The target was a WD domain, G-beta repeat protein from Trichostrongylidae.

Target sequence: MDDFHQSLNHQQVSLFSEPVFCLATTSSYVACGSAKPPIVLLPPSDIESERIKVNYPPSSRGVGSMAFSTSGKTLVAGFWDGSIRAFSVKKLTILLYLDLHSETIAQMVWSEVNGDEHLVVASMDEKLSLWKLK

Starting minibinder sequence: SSSSSDDDLRRIPVIDRRKVEDPRVRPKYEDDNGNEIDIIVDFEYIDDDDDEYVILRAKVSLNGNLVTLTSPVPKQ

The two are predicted to dock like this:
């Protein structure tokens, strides 16, 4: 096990609240969320050569959860302030901002319903929300 | 041009644990075609001896498709 390498990587994240590190993957990218912007997209085959940054306002602080749409075209991120943002992976632009929850977005899970994908979102505010990609 | 539905998340009513205590009384939700989506939620608090948090687990069924989500919730 590589405790030394883990120690070097940990210096950027050692001061986070523990639910902070979020990953989401597609065949093309690994998305990494931390305690502050940006979200980083990395190609899984070459994590050293290309790092794509997905910015968001620092007032949302850290990322609580992330998920890609099944097509991989949309990244949905939930933040410590309870906001949810959807980003175009290709354009790196915000597609949607949702200010519904009041506490950290703890988890997101996709479920297929009636042939459409729905995102189920859980927050530390003890509420769930259900979202659909159009 | 700006009417592309593929780019948007559609907001759906919030399911508050405190408002959905009886599974027989649950919020209405319909897809874009007016078909009802049957939502059943079962909440459980799990106390795993953490001093600061309990875990709230939700088992969610959407027309029989089951997913499970958890969230830490601060202890009061």
């Amino acid at each position: 096990m590589d405790d030394f390498h883990q120690s070097l990587n940990h210096q950027q994240v050692s001061l986070f609240s523990e639910p902070v590190f979020c990953l989401a993957t597609t065949s093309s990218y690994v998305a990494c969320g931390s305690a502050k912007p940006p979200i980083v997209l990395l190609p899984p085959s070459d994590i050293e050569s290309e790092r794509i940054k997905v910015n968001y306002p620092p007032s949302s602080r850290g990322v609580g959860s992330m998920a890609f749409s099944t097509s991989g075209k949309t990244l949905v991120a939930g933040f410590w302030d309870g906001s949810i943002r959807a980003f175009s992976v290709k354009k790196l632009t915000i597609l949607l901002y949702l200010d519904l929850h009041s506490e950290t977005i703890a988890q997101m899970v996709w479920s297929e319903v009636n042939g459409d994908e729905h995102l189920v979102v859980a927050s530390m505010d003890e509420k769930l929300s259900l979202w659909k990609l159009k | 041009s700006s009417s592309s539905s593929d780019d948007d998340l559609r907001r759906i009513p919030v399911i508050d644990r405190r408002k959905v205590e009886d599974p027989r009384v649950r919020p209405k939700y319909e897809d874009d075609n007016g078909n009802e989506i049957d939502i059943i939620v079962d909440f459980e608090y799990i106390d795993d001896d953490d001093d600061e948090y309990v875990i709230l687990r939700a088992k969610v069924s959407l027309n029989g498709n089951l997913v499970t989500l958890t969230s830490p919730v601060p202890k009061q």

Every structure and every effect on binding described here was computed, not measured.

## Trial 1: V60F

We begin in the binder's third strand, where Val60 just grazed the target's Val120 and Leu128. With V60F, the design was predicted to bind far worse than the starting sequence, which remained our baseline. The variant could not be placed reliably on the target. Perhaps a space that accommodated valine had no room for an aromatic ring.

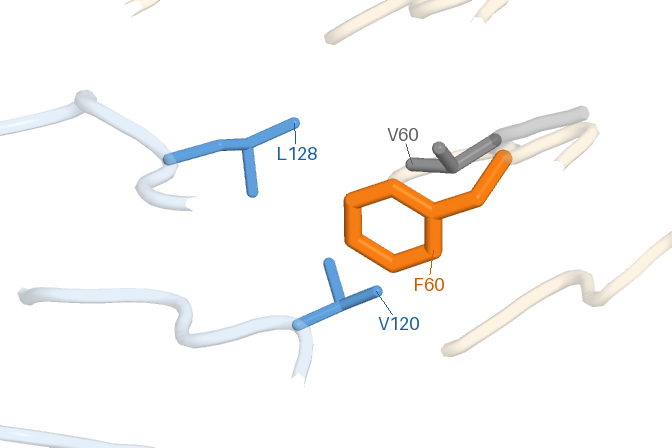
V60F overlaid on the baseline pose, with the old side chain in gray, the new one in orange, and target Val120 and Leu128 in blue. Throughout, dashed lines are the polar contacts of just the one model drawn; the text goes by what most predictions agree on, which may be fewer bonds.

## Trial 2: V14I/Y29N

Before V14I/Y29N, the binder's Val14 rested against target Leu100 and Lys127, while its Tyr29 lay against target His118 and Leu130 and hydrogen-bonded to the histidine. The modelled interaction got much weaker, and no dependable structure emerged. Asparagine lacks tyrosine's reach and broad surface, a plausible cause, although the larger isoleucine may also have mattered.

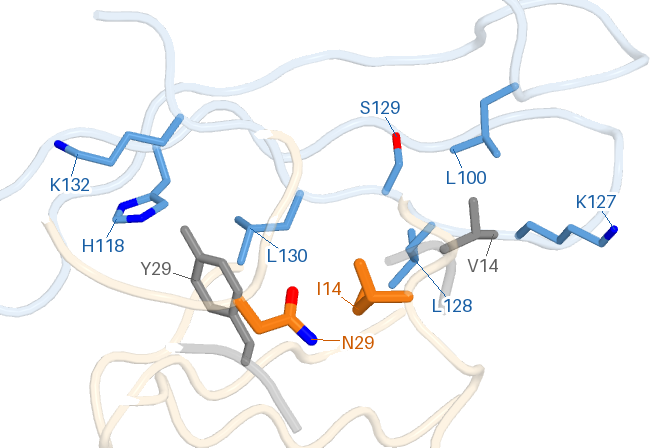
V14I/Y29N, with target residues including Leu100, His118, Lys127 and Leu130.

## Trial 3: R17H/V67Q

The binder's Arg17 formed a salt bridge from a loop to target Glu126, and its Val67, in the fourth strand, met target Val109. R17H/V67Q ranked far lower, with its position on the target unresolved. A short, mostly neutral histidine would struggle to keep that bridge, and glutamine might fit poorly against valine. Either could have been responsible.

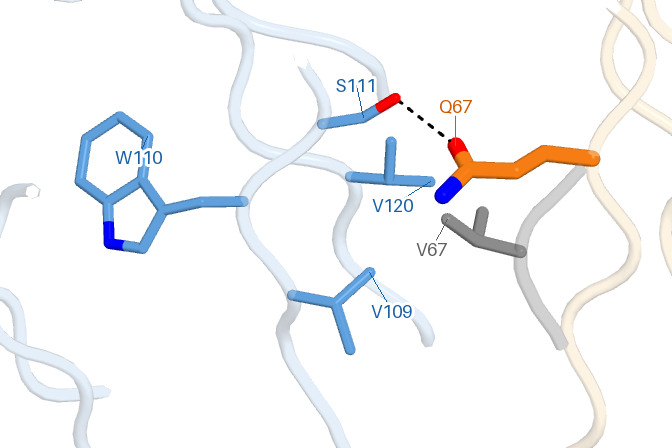
V67Q beside target Val109, Trp110, Ser111 and Val120.

## Trial 4: D16T/Y53F

D16T/Y53F altered the binder's Asp16, which brushed target Lys127, and its Tyr53, which leaned on target Met124. The predicted effect was strongly negative, and there was no trustworthy complex to inspect. Losing a negative charge near lysine may have hurt, but we cannot separate that from losing the tyrosine hydroxyl.

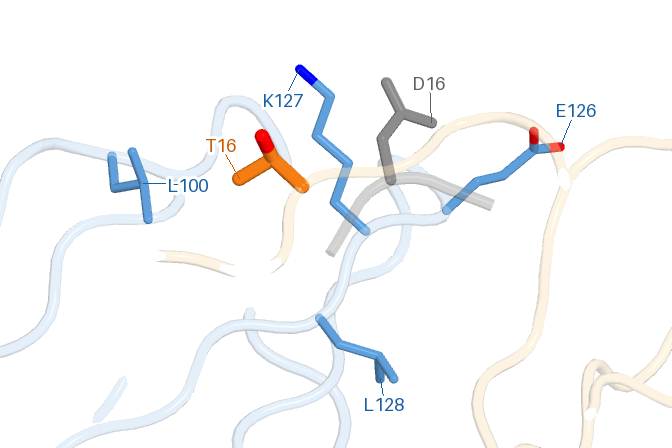
D16T near target Leu100, Glu126, Lys127 and Leu128.

## Trial 5: T70Q

In the binder's fourth strand, Thr70 hydrogen-bonded through its backbone to target Gln107. T70Q ranked about level with the baseline and was not kept. Glutamine made the same bond, which suggests that the main chain mattered more here than the side chain.

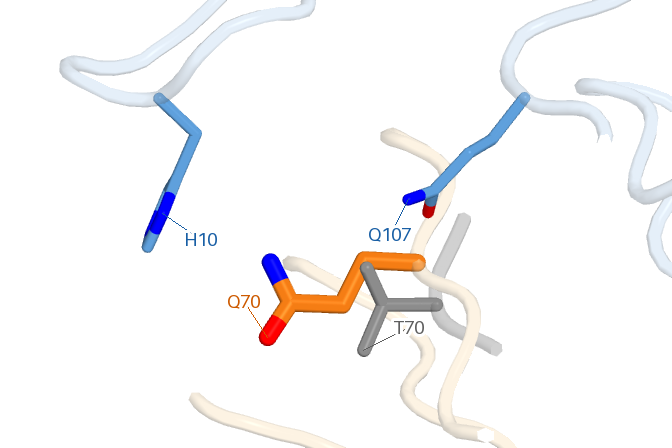
T70Q with target His10 and Gln107.

## Trial 6: L62F/V67T

Now consider L62F/V67T. The binder's Leu62, in the third strand, sat against target Val113 and Leu130, and its Val67 against target Val109. This variant was predicted to bind better and became the baseline.

Phe62 kept the leucine's partners and also reached target Ser111 and Val120, while Thr67, similar to valine in shape, stayed on Val109. Elsewhere, binder Arg18 gained a hydrogen bond to the backbone of target Asp125, though some contacts disappeared, including the bond from binder Asp31 to target Asn114. The ring may have filled this largely nonpolar patch better, but neither change was tested alone.

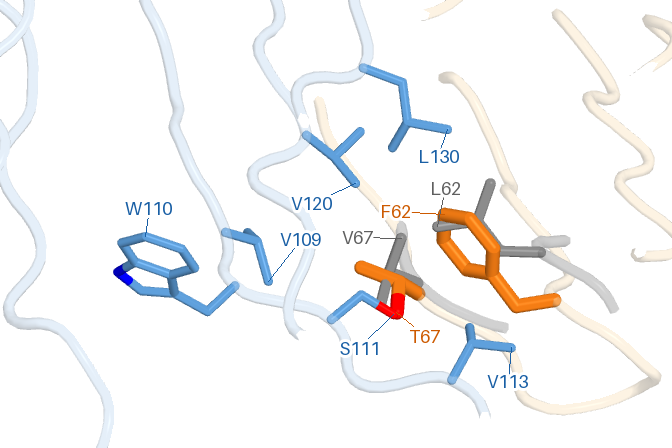
L62F/V67T among target Val109, Ser111, Val113, Val120 and Leu130.

## Trial 7: R11Q/D16Y

R11Q/D16Y fell in the binder's first strand, where Arg11 had no consistent partner in this baseline and Asp16 lay against target Lys127. The design ranked far lower and had no clear binding geometry. Both replacements of Asp16 had now fared badly, hinting that a small acidic residue suited the lysine, although each came with another change.

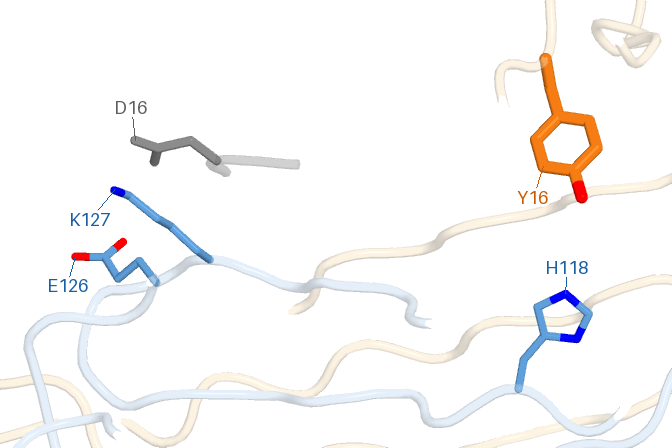
D16Y superimposed on the baseline pose, near target His118, Glu126 and Lys127.

## Trial 8: R10E

R10E reversed the charge of binder Arg10, a first-strand residue in glancing contact with target Trp131. The modelled interaction became far weaker, leaving no reliable pose. You might have expected the target's nearby Lys132 and Lys134 to welcome glutamate, and the contacts do not explain the result.

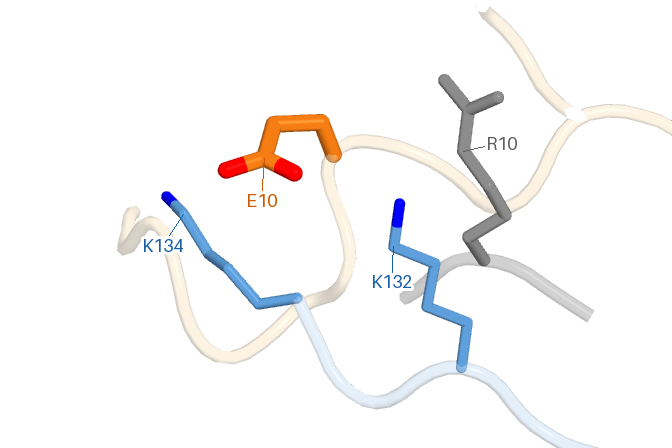
R10E overlaid on the baseline pose, beside target Lys132 and Lys134.

## Trial 9: I15V/V41I

Binder Ile15 shared a backbone hydrogen bond with target Leu128, whereas Val41, in the binder's second strand, made no lasting target contact. I15V/V41I removed a carbon from one and added a carbon to the other. It was predicted to bind much worse, and its placement was uncertain. Either change might have disturbed the packing that held these strands in position.

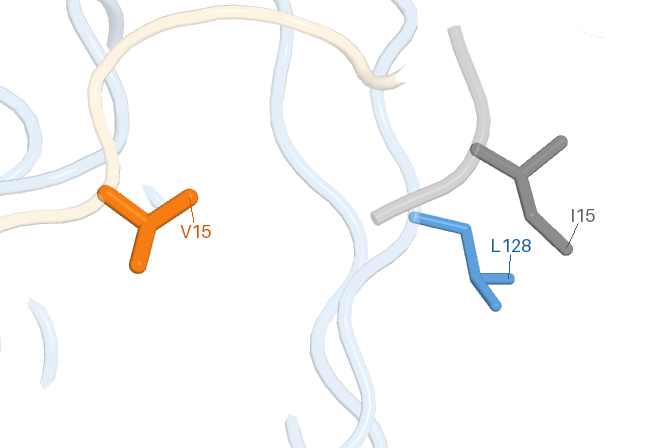
I15V laid over the baseline pose, next to target Leu128.

## Trial 10: R10M/A58E

R10M/A58E involved light contacts, from binder Arg10 to target Trp131 and from binder Ala58 to target Leu128. A large negative effect was predicted, without a credible pose. Putting a charge beside leucine could have been costly. But recall that replacing Arg10 alone had also gone badly, so losing the arginine may have been enough.

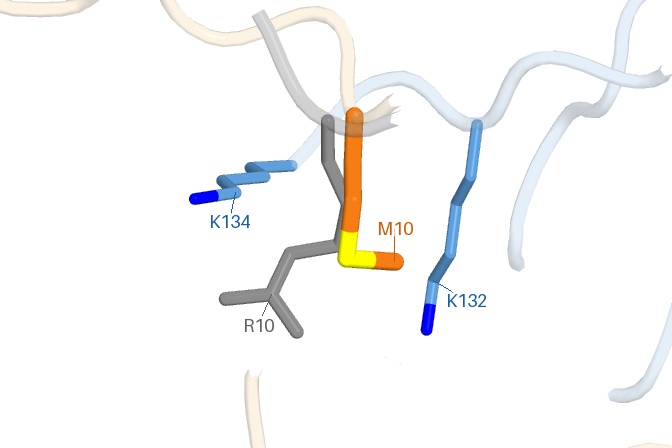
R10M with target Lys132 and Lys134.

## Trial 11: D8Q/L56R

The binder's loop residue Asp8 had no persistent target contact at this stage, and its third-strand Leu56 rested on target Glu126. With D8Q/L56R, the design ranked much lower, and no convincing complex formed in the model. Arginine might have paired with that glutamate, but perhaps leucine was needed to support the binder's fold. The change at Asp8 could also have contributed.

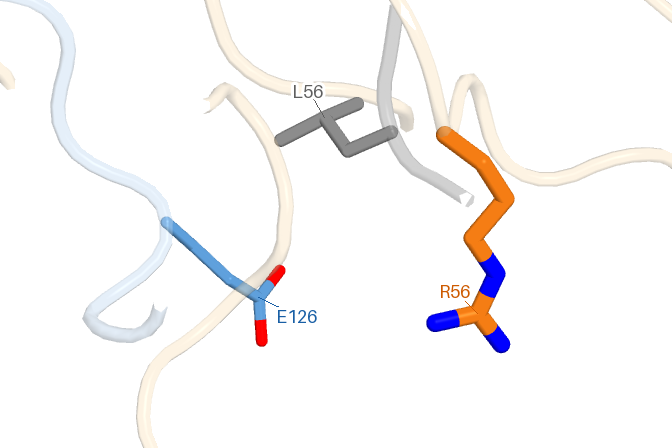
L56R superimposed on the baseline pose, beside target Glu126.

## Trial 12: P13L

Pro13, in the binder's first strand, only skimmed target Leu128, Ser129 and Leu130. With P13L, the modelled interaction got far stronger, and this change joined L62F/V67T in the baseline.

Leu13 settled against target Leu130 and formed a backbone hydrogen bond with it. Proline has no amide hydrogen to donate, so replacing it probably let the binder and target strands pair more fully. Nearby, binder Asp8 gained a backbone bond with target Lys134, and binder Leu9 reached target Trp110 and Leu119, consistent with the whole segment seating more closely.

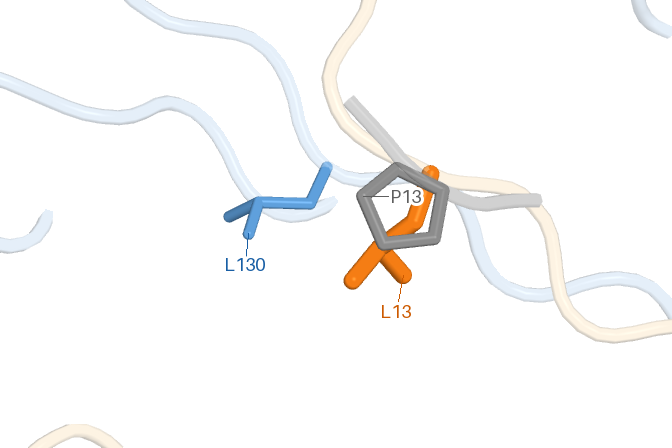
P13L next to target Leu130.

## Trial 13: D7N

D7N neutralized binder Asp7, a loop residue loosely touching target Thr74, Leu95, Leu96, Leu133 and Lys134. The predicted effect was essentially neutral, so the baseline stood. Asn7 hydrogen-bonded to Thr74 and nestled against Leu95 and Leu133, but extra contacts at this edge of the interface apparently added little.

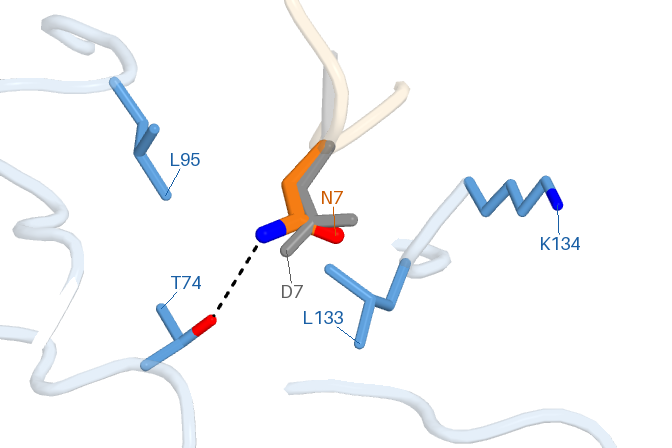
D7N among target Thr74, Leu95, Leu133 and Lys134.

## Trial 14: I15D

I15D brings us back to binder Ile15 and its backbone bond with target Leu128. Predicted binding was far worse, and the variant's position could not be established. Aspartate can make that bond in principle, but it favors strands less and would put a charge near leucine. Together with I15V/V41I, this suggests that isoleucine's full nonpolar bulk mattered.

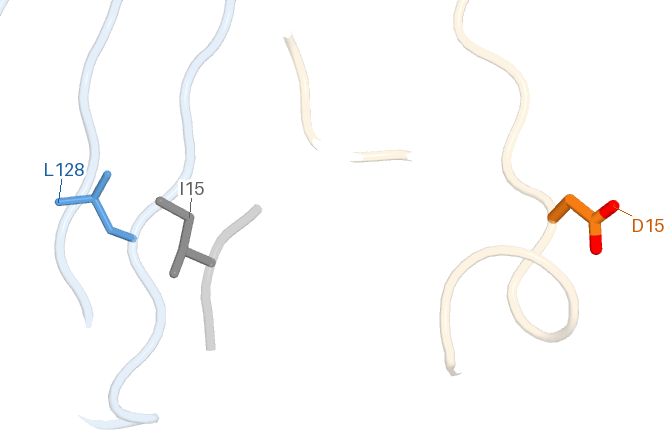
I15D overlaid on the baseline pose, with target Leu128.

## Trial 15: F62Q/P72L

Binder Phe62 contacted target Ser111, Val113, His118 and Leu130, while binder Pro72 lay on target Met124. F62Q/P72L left the modelled interaction about as strong as before and was not carried forward.

Gln62 hydrogen-bonded to Ser111 and His118 and still touched Val113 and Leu130. Leu72 scarcely reached Met124, and binder Tyr29 lost its hold on His118 and Leu130. The new polar bonds may have offset those losses, so an aromatic ring at position 62 did not appear essential.

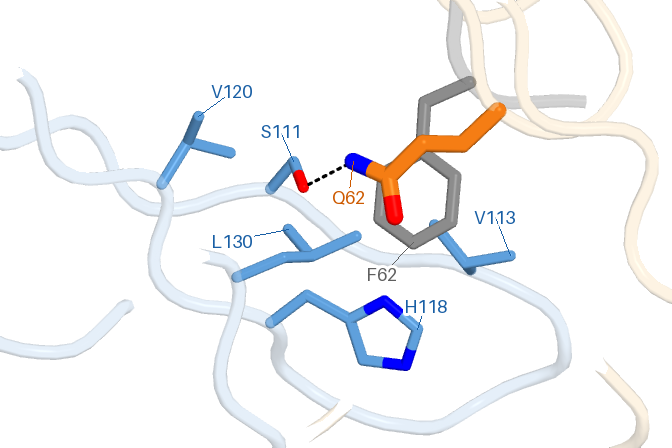
F62Q with target Ser111, Val113, His118, Val120 and Leu130.

## Trial 16: D32E/L69F

Ahead of D32E/L69F, the binder's Asp32 formed a salt bridge with target Lys132, and its Leu69 covered target Gln107, Val109, Val120, Val121 and Ala122. The variant ranked about the same, and the baseline was retained.

Glu32 made only faint contact with the lysine, while Phe69 kept the leucine's partners except Val121. Binder Thr68 gained a backbone bond to target Gln107, and binder Ser71 lost its bond to target Met124. Gains and losses may simply have balanced.

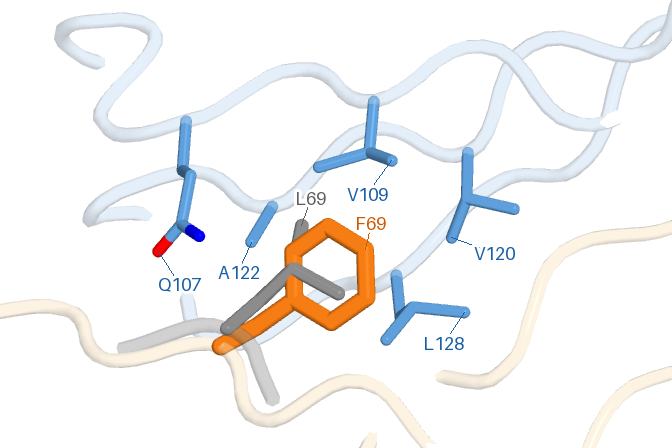
L69F, with the old binder laid onto the new pose, near target Gln107, Val109, Val120, Ala122 and Leu128.

## Trial 17: I12V/N65S

I12V/N65S shortened two binder side chains. Ile12 had a backbone bond with target Leu130 and lay along Leu130, Trp131 and Lys132, while Asn65 grazed target Ser111, Glu112 and Val113. Predicted binding hardly moved, and neither change was kept. Val12 preserved the isoleucine's contacts, and Ser65 found no regular partner, probably a small loss given how lightly asparagine had touched.

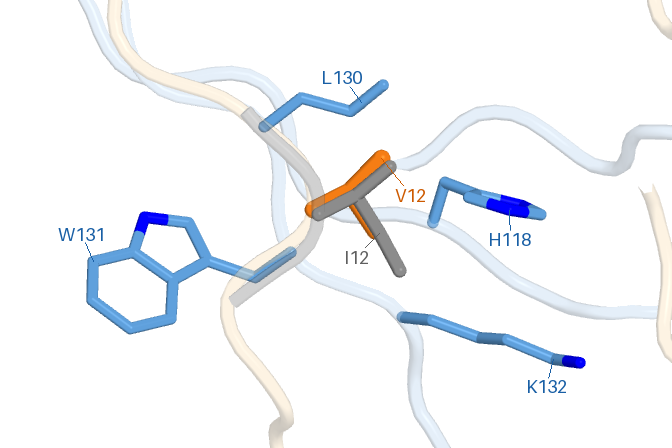
I12V beside target His118, Leu130, Trp131 and Lys132.

## What the predictions favored

The best design carried P13L/L62F/V67T and was predicted to bind far better than the start.

Final sequence: SSSSSDDDLRRILVIDRRKVEDPRVRPKYEDDNGNEIDIIVDFEYIDDDDDEYVILRAKVSFNGNLTTLTSPVPKQ

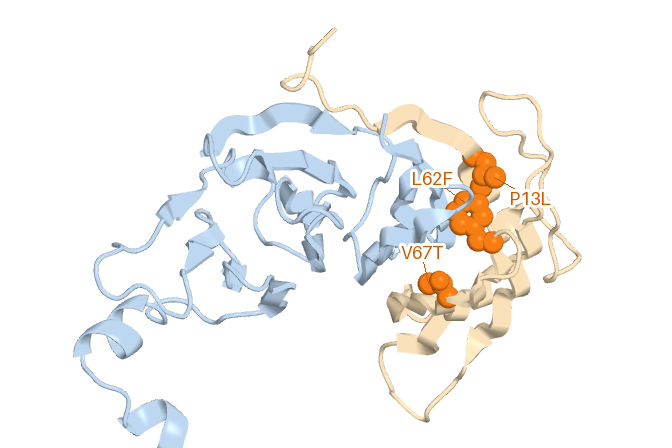
The final complex, with the target in pale blue, the binder in pale orange and the P13L/L62F/V67T side chains as orange spheres.

So what did this target want? Above all, the predictions favored backbone pairing between binder residues 8 to 17 and the target stretch from Glu126 to Lys134. That segment did best with leucine in place of proline at position 13, alongside nonpolar Leu9, Val14 and Ile15, and either isoleucine or valine at 12.

On the neighboring target surface, from Gln107 to Ala122, they favored a side chain with reach at binder position 62, whether phenylalanine or hydrogen-bonding glutamine, a compact branched one at 67, and a large nonpolar one at 69. Those preferences came from paired changes and are less certain. Binder positions 7 and 70 tolerated the polar replacements tried.

The clearest things to avoid in the binder were proline within the pairing strand, an acidic residue at 10 or 15, and a bulky ring at 60. More tentatively, the predictions favored keeping its Asp16, Arg17, Tyr29 and Leu56 as they were.